A phenylalanine ended the target's sequence, offering its aromatic ring beside a leucine at a site otherwise rich in lysine and arginine. The target was a DUF2096 domain-containing protein from Thermoprotei, or possibly one domain of it.

Target sequence: MNTVKILIDLAKSPRITITNENAIELLECIIEKHGMTRDLEEALRIVNNFDEYYRILRKKFEDYISPPKNQRDVIEGRVIVHKLKLFTENNEKKIEIVFDRRVDLELLKTCLEEIGYEEIVVEKQLF

Starting minibinder, 86 residues: HLSPEERIEAGLFKWNALAKKYGLDLLYSQLSKLIENDPGEALDKYARIMEFIEDEGVDAFVAQFEDYFNPEQQERVKAAVEELLQ

The two are predicted to dock like this:
């Protein structure tokens, strides 16, 4: 069964950890339904160029990239991606996507289902 | 004069100290562990929490603790946040 977990922190930001390939598909689905934003454009560039950005982050001793955001999108609540974490696990490229707290959770669920996840579990975390 | 980064860092440590002061042991232990293991994430979470409070208010933030803290503990969270914002 293909399951994904959405973790929601105290700031109400949803967080998902998936493979680099699924992250590309997820972001493309979100762009199709939500429309392009500056954060989505940069997030998609990052996941399409995983090795380049992974090396940059390792050189800086940083785990996360915060894509640039359009100020109008911030004010109007259209920002989707807050930040991305790039890592490898068991020789697999993984992305942790931290979404803006105002993202429509149903948009995320719809796109996760469309790219092949059969079960979506939402869980709250203290951190 | 503190830089923006230094002000956020000072606020994070004040928040952690207030968690201890008000006996919010679960919050204090989890936040202390995050600060030690991933300080950049701790700073980011603190900044996002402050943005949430600015936008939605203290009561909305305190309500996020309903799964973790009983009503008395939630009142202590409220007191800690109000002192943080002074």
């Amino acid at each position: 069964m293909n399951t994904v977990k959405i973790l929601i922190d105290l700031a109400k930001s949803p967080r998902i950890t998936i493979t680099n390939e699924n992250a590309i598909e997820l972001l493309e689905c979100i762009i199709e339904k939500h429309g392009m934003t500056r954060d989505l454009e940069e997030a998609l560039r990052i996941v399409n160029n995983f090795d380049e950005y992974y090396r940059i982050l390792r050189k800086k001793f940083e785990d996360y990239i915060s894509p640039p955001k359009n100020q109008r999108d911030v004010i109007e609540g259209r920002v989707i991606v807050h930040k991305l974490k790039l890592f490898t696990e068991n020789n697999e490229k993984k992305i942790e996507i931290v979404f803006d707290r105002r993202v429509d959770l149903e948009l995320l669920k719809t796109c996760l289902e469309e790219i092949g996840y059969e079960e979506i579990v939402v869980e709250k975390q203290l951190f | 004069h503190l830089s923006p980064e230094e002000r956020i860092e000072a606020g994070l440590f004040k928040w952690n100290a207030l968690a201890k002061k008000y006996g919010l042991d679960l919050l204090y232990s989890q936040l202390s562990k995050l600060i030690e293991n991933d300080p950049g994430e701790a700073l980011d979470k603190y900044a996002r929490i402050m943005e949430f409070i600015e936008d939605e208010g203290v009561d909305a933030f305190v309500a996020q603790f309903e799964d973790y803290f009983n009503p008395e503990q939630q009142e202590r969270v409220k007191a800690a946040v109000e002192e943080l914002l002074q």

The binder's second helix lay against target L126 and F127, its third crossed the charged surface, and its fourth, with the following loop, met target L10, K12 and K124 to L126. Every structure and effect described here came from computational prediction rather than measurement.

## Variant 1: L31T and Q64F

Binder L31 rested on target F127, and binder Q64 on target K12. The sequence containing L31T and Q64F was predicted to bind more loosely. No reliable complex emerged, so neither swap could be singled out, and both were dropped.

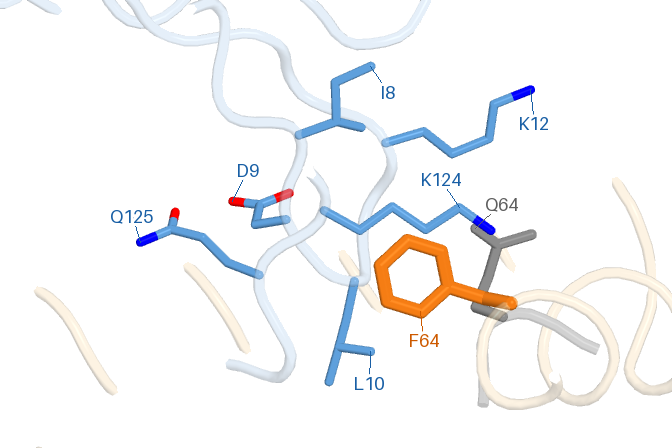
Q64F near target L10, K12 and K124, with the old side chain gray, the new one orange and target residues blue. Dashes in these pictures mark polar contacts in a single prediction; the text goes by what most predictions agree on, which may be fewer bonds.

## Variant 2: D44Q

Binder D44, in the third helix, hydrogen-bonded to target H82 and formed a salt bridge with K83. With D44Q, predicted binding went down. The variant could not be placed with confidence, but neutral glutamine cannot form a salt bridge, so the charge probably mattered. Aspartate stayed.

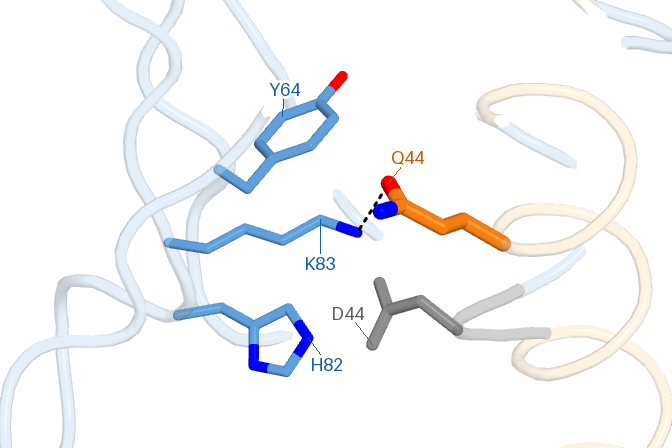
D44Q beside target Y64, H82 and K83.

## Variant 3: F61K and Y68Q

Binder F61 grazed target L10, while binder Y68 lay on target Q125 and L126 and hydrogen-bonded to the backbone there. When F61K and Y68Q were examined together, modelled binding was greatly diminished, and the pair was discarded. The binding geometry was uncertain. Replacing aromatic rings with polar chains may have weakened the interface, the binder's core or both.

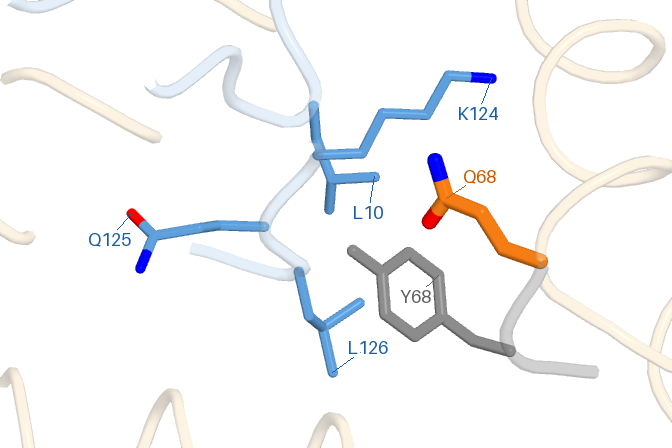
Y68Q laid onto the parent's pose, with target L10, K124, Q125 and L126.

## Variant 4: L26F and L34Y

In the binder's second helix, L26 touched target L126, and L34 just reached target F127. The change to L26F and L34Y seemed to hurt predicted binding and was not kept. No dependable arrangement was found, though the larger rings may have crowded the target's tail.

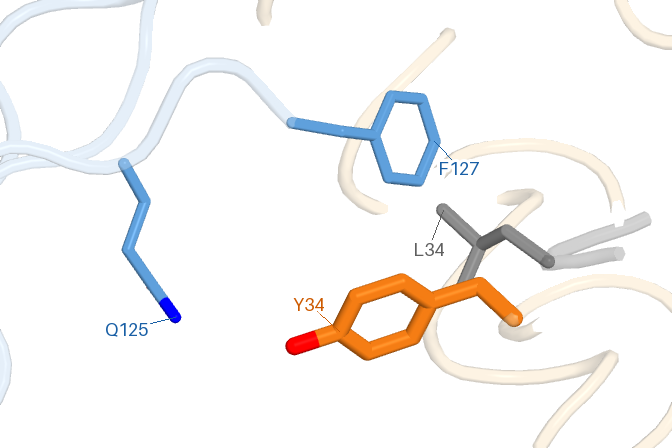
L34Y near target Q125 and F127.

## Variant 5: E41A and R48D

Binder E41 paired with target R15 and K83, while binder R48 paired with target D9 and contacted A11, S13 and H82. The sequence containing E41A and R48D was predicted to bind about as tightly as the parent sequence, which was retained.

Binder D48 took over the bridges to target R15 and K83 and hydrogen-bonded to H82, but sat near the like-charged D9. Relocating the acid apparently offset what was lost.

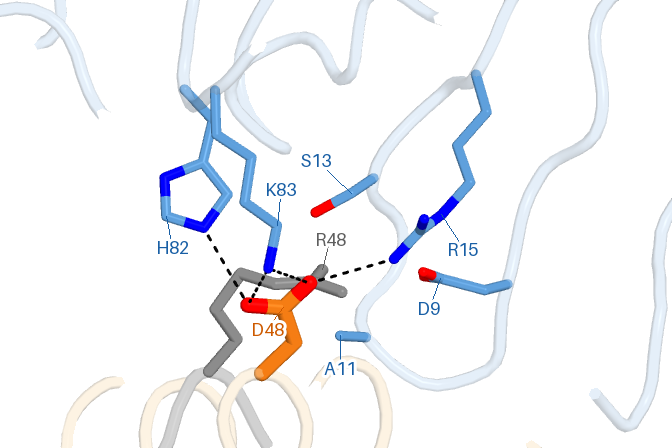
R48D among target D9, R15, H82 and K83.

## Variant 6: F65Y and Y68M

Binder F65 nestled against target L10 and L126, and binder Y68 also touched L126. With F65Y and Y68M, computed binding fell, and neither was carried forward. The model gave no trustworthy placement. A hydroxyl in a nonpolar contact or the lost ring at 68 could have been responsible.

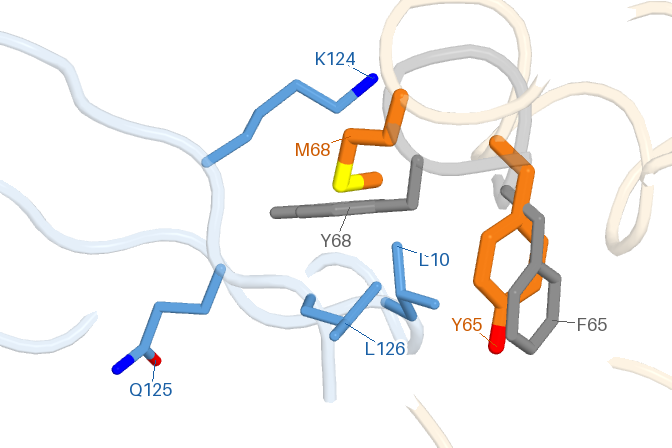
Y68M and F65Y with target L10, K124, Q125 and L126.

## Variant 7: D55S

Binder D55, in the third helix, lay against target R101 in a salt bridge. When D55S was examined, predicted binding was essentially unaffected. Serine hydrogen-bonded to the same arginine, suggesting that a neutral polar contact sufficed. The parent sequence stood.

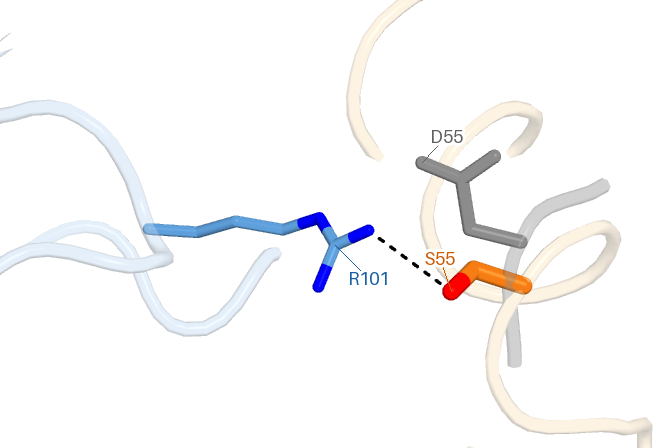
D55S beside target R101.

## Variant 8: D67L and Y68F

In the binder's loop, D67 formed a salt bridge with target K124, and Y68 hydrogen-bonded to the target backbone from K124 to L126. The change to D67L and Y68F seemed to help predicted binding, and both entered the parent sequence.

Binder L67 now leaned on target K124, binder F68 covered target K124 to L126, and binder Q64 gained a hydrogen bond to that lysine. Nonpolar packing may have been worth more than polar bonds competing with water, although neither swap was tested alone.

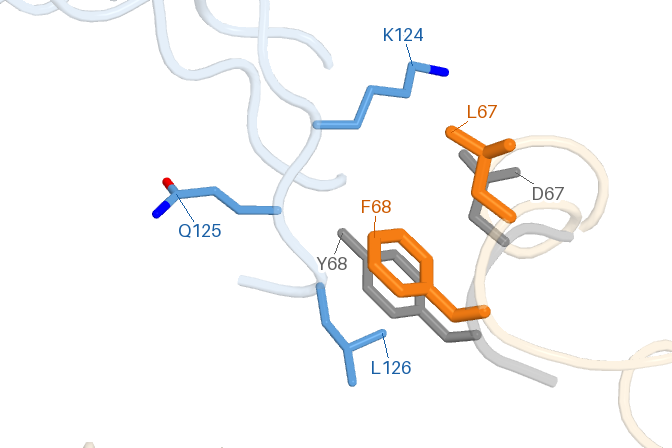
Y68F and D67L against target K124, Q125 and L126.

## Variant 9: W15F

Binder W15, in the first helix, made no lasting contact with the target. The sequence containing W15F was predicted to bind far more tightly and became the parent sequence.

Phenylalanine made no steady contact either. Binder Q30 regained target L126, and binder F52 lost target A11, shifts too modest to explain the gain. The smaller ring may have let the binder's helices settle better.

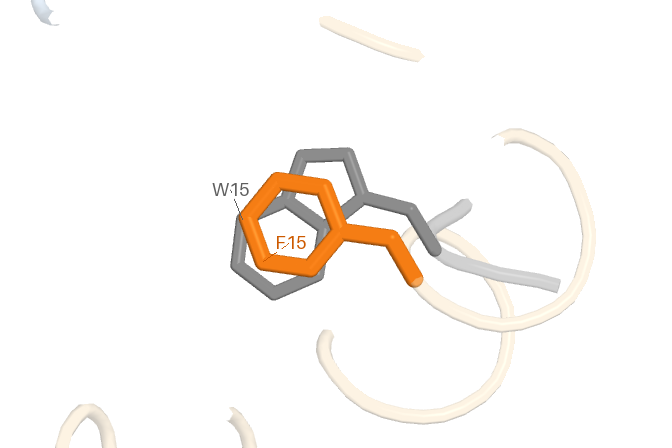
W15F, with no target residue close enough to be drawn.

## Variant 10: F52L

Binder F52, in the third helix, pressed on target K12 and R101. With F52L, predicted binding went up, and the swap was kept. Leucine preserved those contacts and added target A11, while binder E56 switched its salt bridge from target R101 to K12. A smaller hydrophobe probably fitted better between these long side chains.

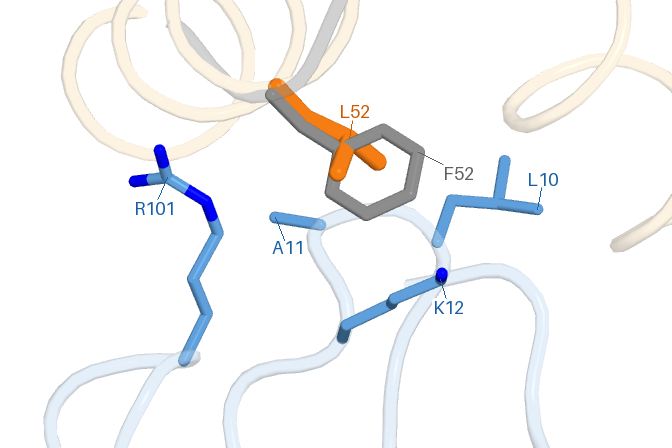
F52L among target L10, A11, K12 and R101.

## Variant 11: E41I and Q64D

Binder E41 bridged target R15 and K83 and touched Y64, while binder Q64 rested on target L10 and K12. When E41I and Q64D were examined, modelled binding was sharply diminished, and both were dropped.

Isoleucine kept only target Y64, and the aspartate scarcely reached target K124. Binder F65 also lost target L126. Lost salt bridges, lost packing or both may have been the cause.

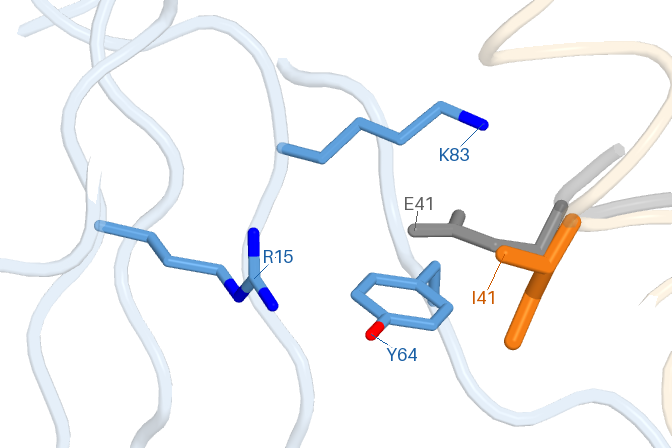
E41I near target R15, Y64 and K83.

## Variant 12: D55E

Binder D55 still paired with target R101. The D55E change seemed to do little to predicted binding and was not adopted. The longer acid bridged target R102 as well, but like serine it made no clear difference, suggesting a tolerant position.

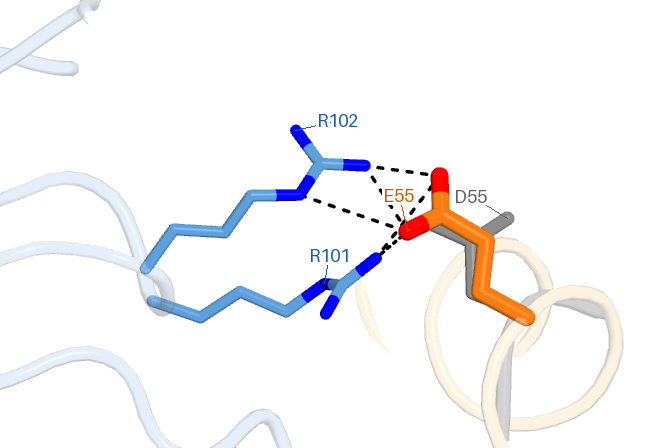
D55E with target R101 and R102.

## Variant 13: Q64E

Binder Q64, in the fourth helix, lay across target L10 and K12. The sequence containing Q64E was predicted to bind far more loosely, so glutamine remained.

Glutamate formed salt bridges with target K12 and K124 but lost L10. Since the side chains are nearly alike in shape, the cost of stripping water from a charge near that leucine may have outweighed the new bridges.

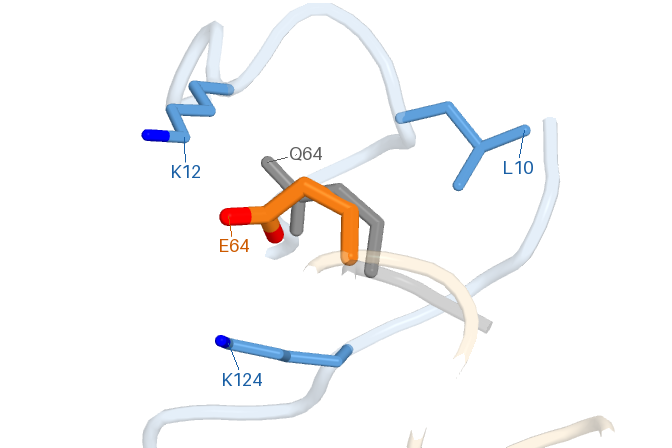
Q64E among target L10, K12 and K124.

## Variant 14: F65W

Binder F65 spanned target L10 and L126. With F65W, computed binding dropped steeply, and the swap was set aside. No convincing complex was obtained, but tryptophan was plausibly too bulky for the space beside these leucines.

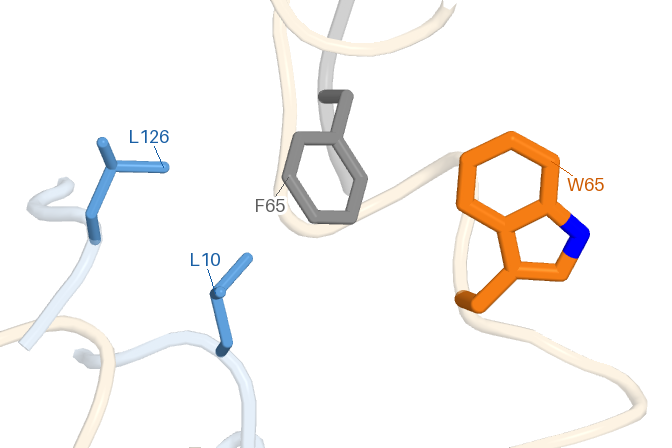
F65W laid onto the parent's pose, with target L10 and L126.

## Variant 15: Q30M

Binder Q30, in the second helix, touched target L126 and F127. When Q30M was examined, predicted binding was diminished, and the parent sequence stood. Methionine kept both contacts, but binder I49 and F61 lost target L10, and binder R48 paired again with target D9. The local contacts did not explain the loss, which may have reflected this wider shift.

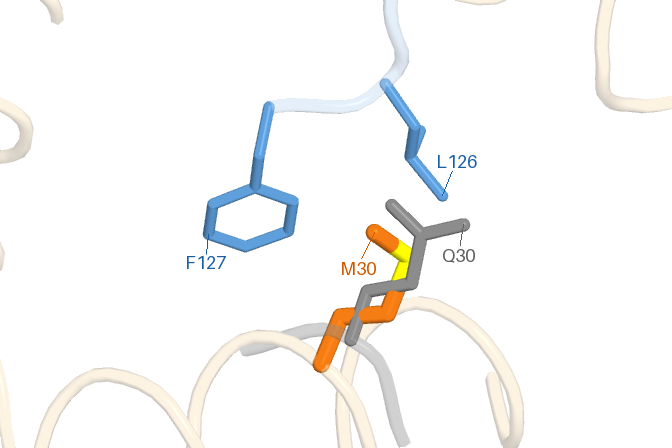
Q30M against target L126 and F127.

## Variant 16: Q30I and L31V

Binder Q30 and L31 both met target F127, with Q30 also on target L126. The change to Q30I and L31V seemed to leave predicted binding about level and was not retained. Isoleucine touched only target L126, valine held target F127, and binder I49 and F69 gained contacts with that tail. Repacking probably compensated for the altered shapes.

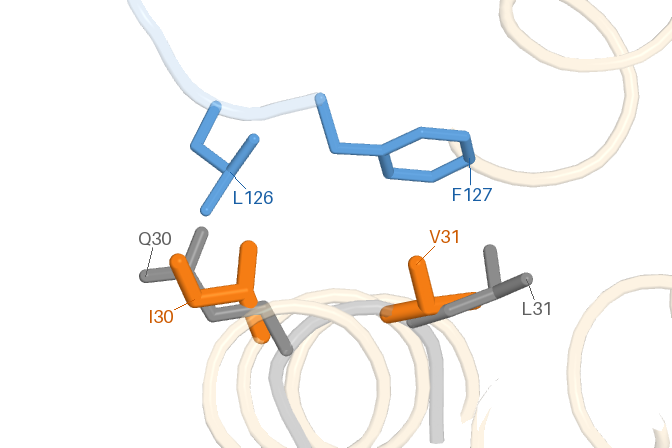
Q30I and L31V beside target L126 and F127.

## What the predictions favored

The best design was variant 10, carrying W15F, F52L, D67L and Y68F, and it was predicted to bind far better than the start.

Final sequence: HLSPEERIEAGLFKFNALAKKYGLDLLYSQLSKLIENDPGEALDKYARIMELIEDEGVDAFVAQFELFFNPEQQERVKAAVEELLQ

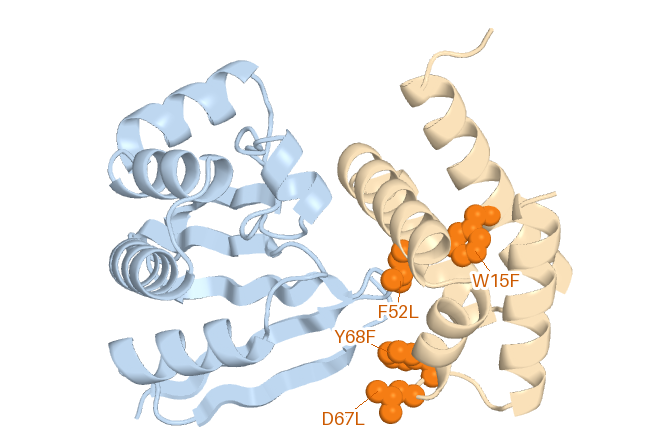
The final complex, with the target pale blue, the binder pale orange and side chains that differ from the start as orange spheres.

The predictions favored a closely fitted, largely nonpolar surface around target L10, L126 and F127. The binder supplied it through leucines in its second helix and phenylalanines at 61, 65 and 68, the last introduced together with leucine at 67. Smaller hydrophobes were preferred at binder 52 and, away from the interface, at 15.

Among polar binder positions, the predictions favored aspartate at 44 facing target K83, neutral glutamine at 64, and possibly an acid at 41 or 48 within reach of target R15. Binder position 55 accepted serine or either acid. The clearest swaps to avoid were Q64E and F65W, followed by D44Q and Q30M. Although the site was rich in positive charge, extra salt bridges did not by themselves improve predicted binding.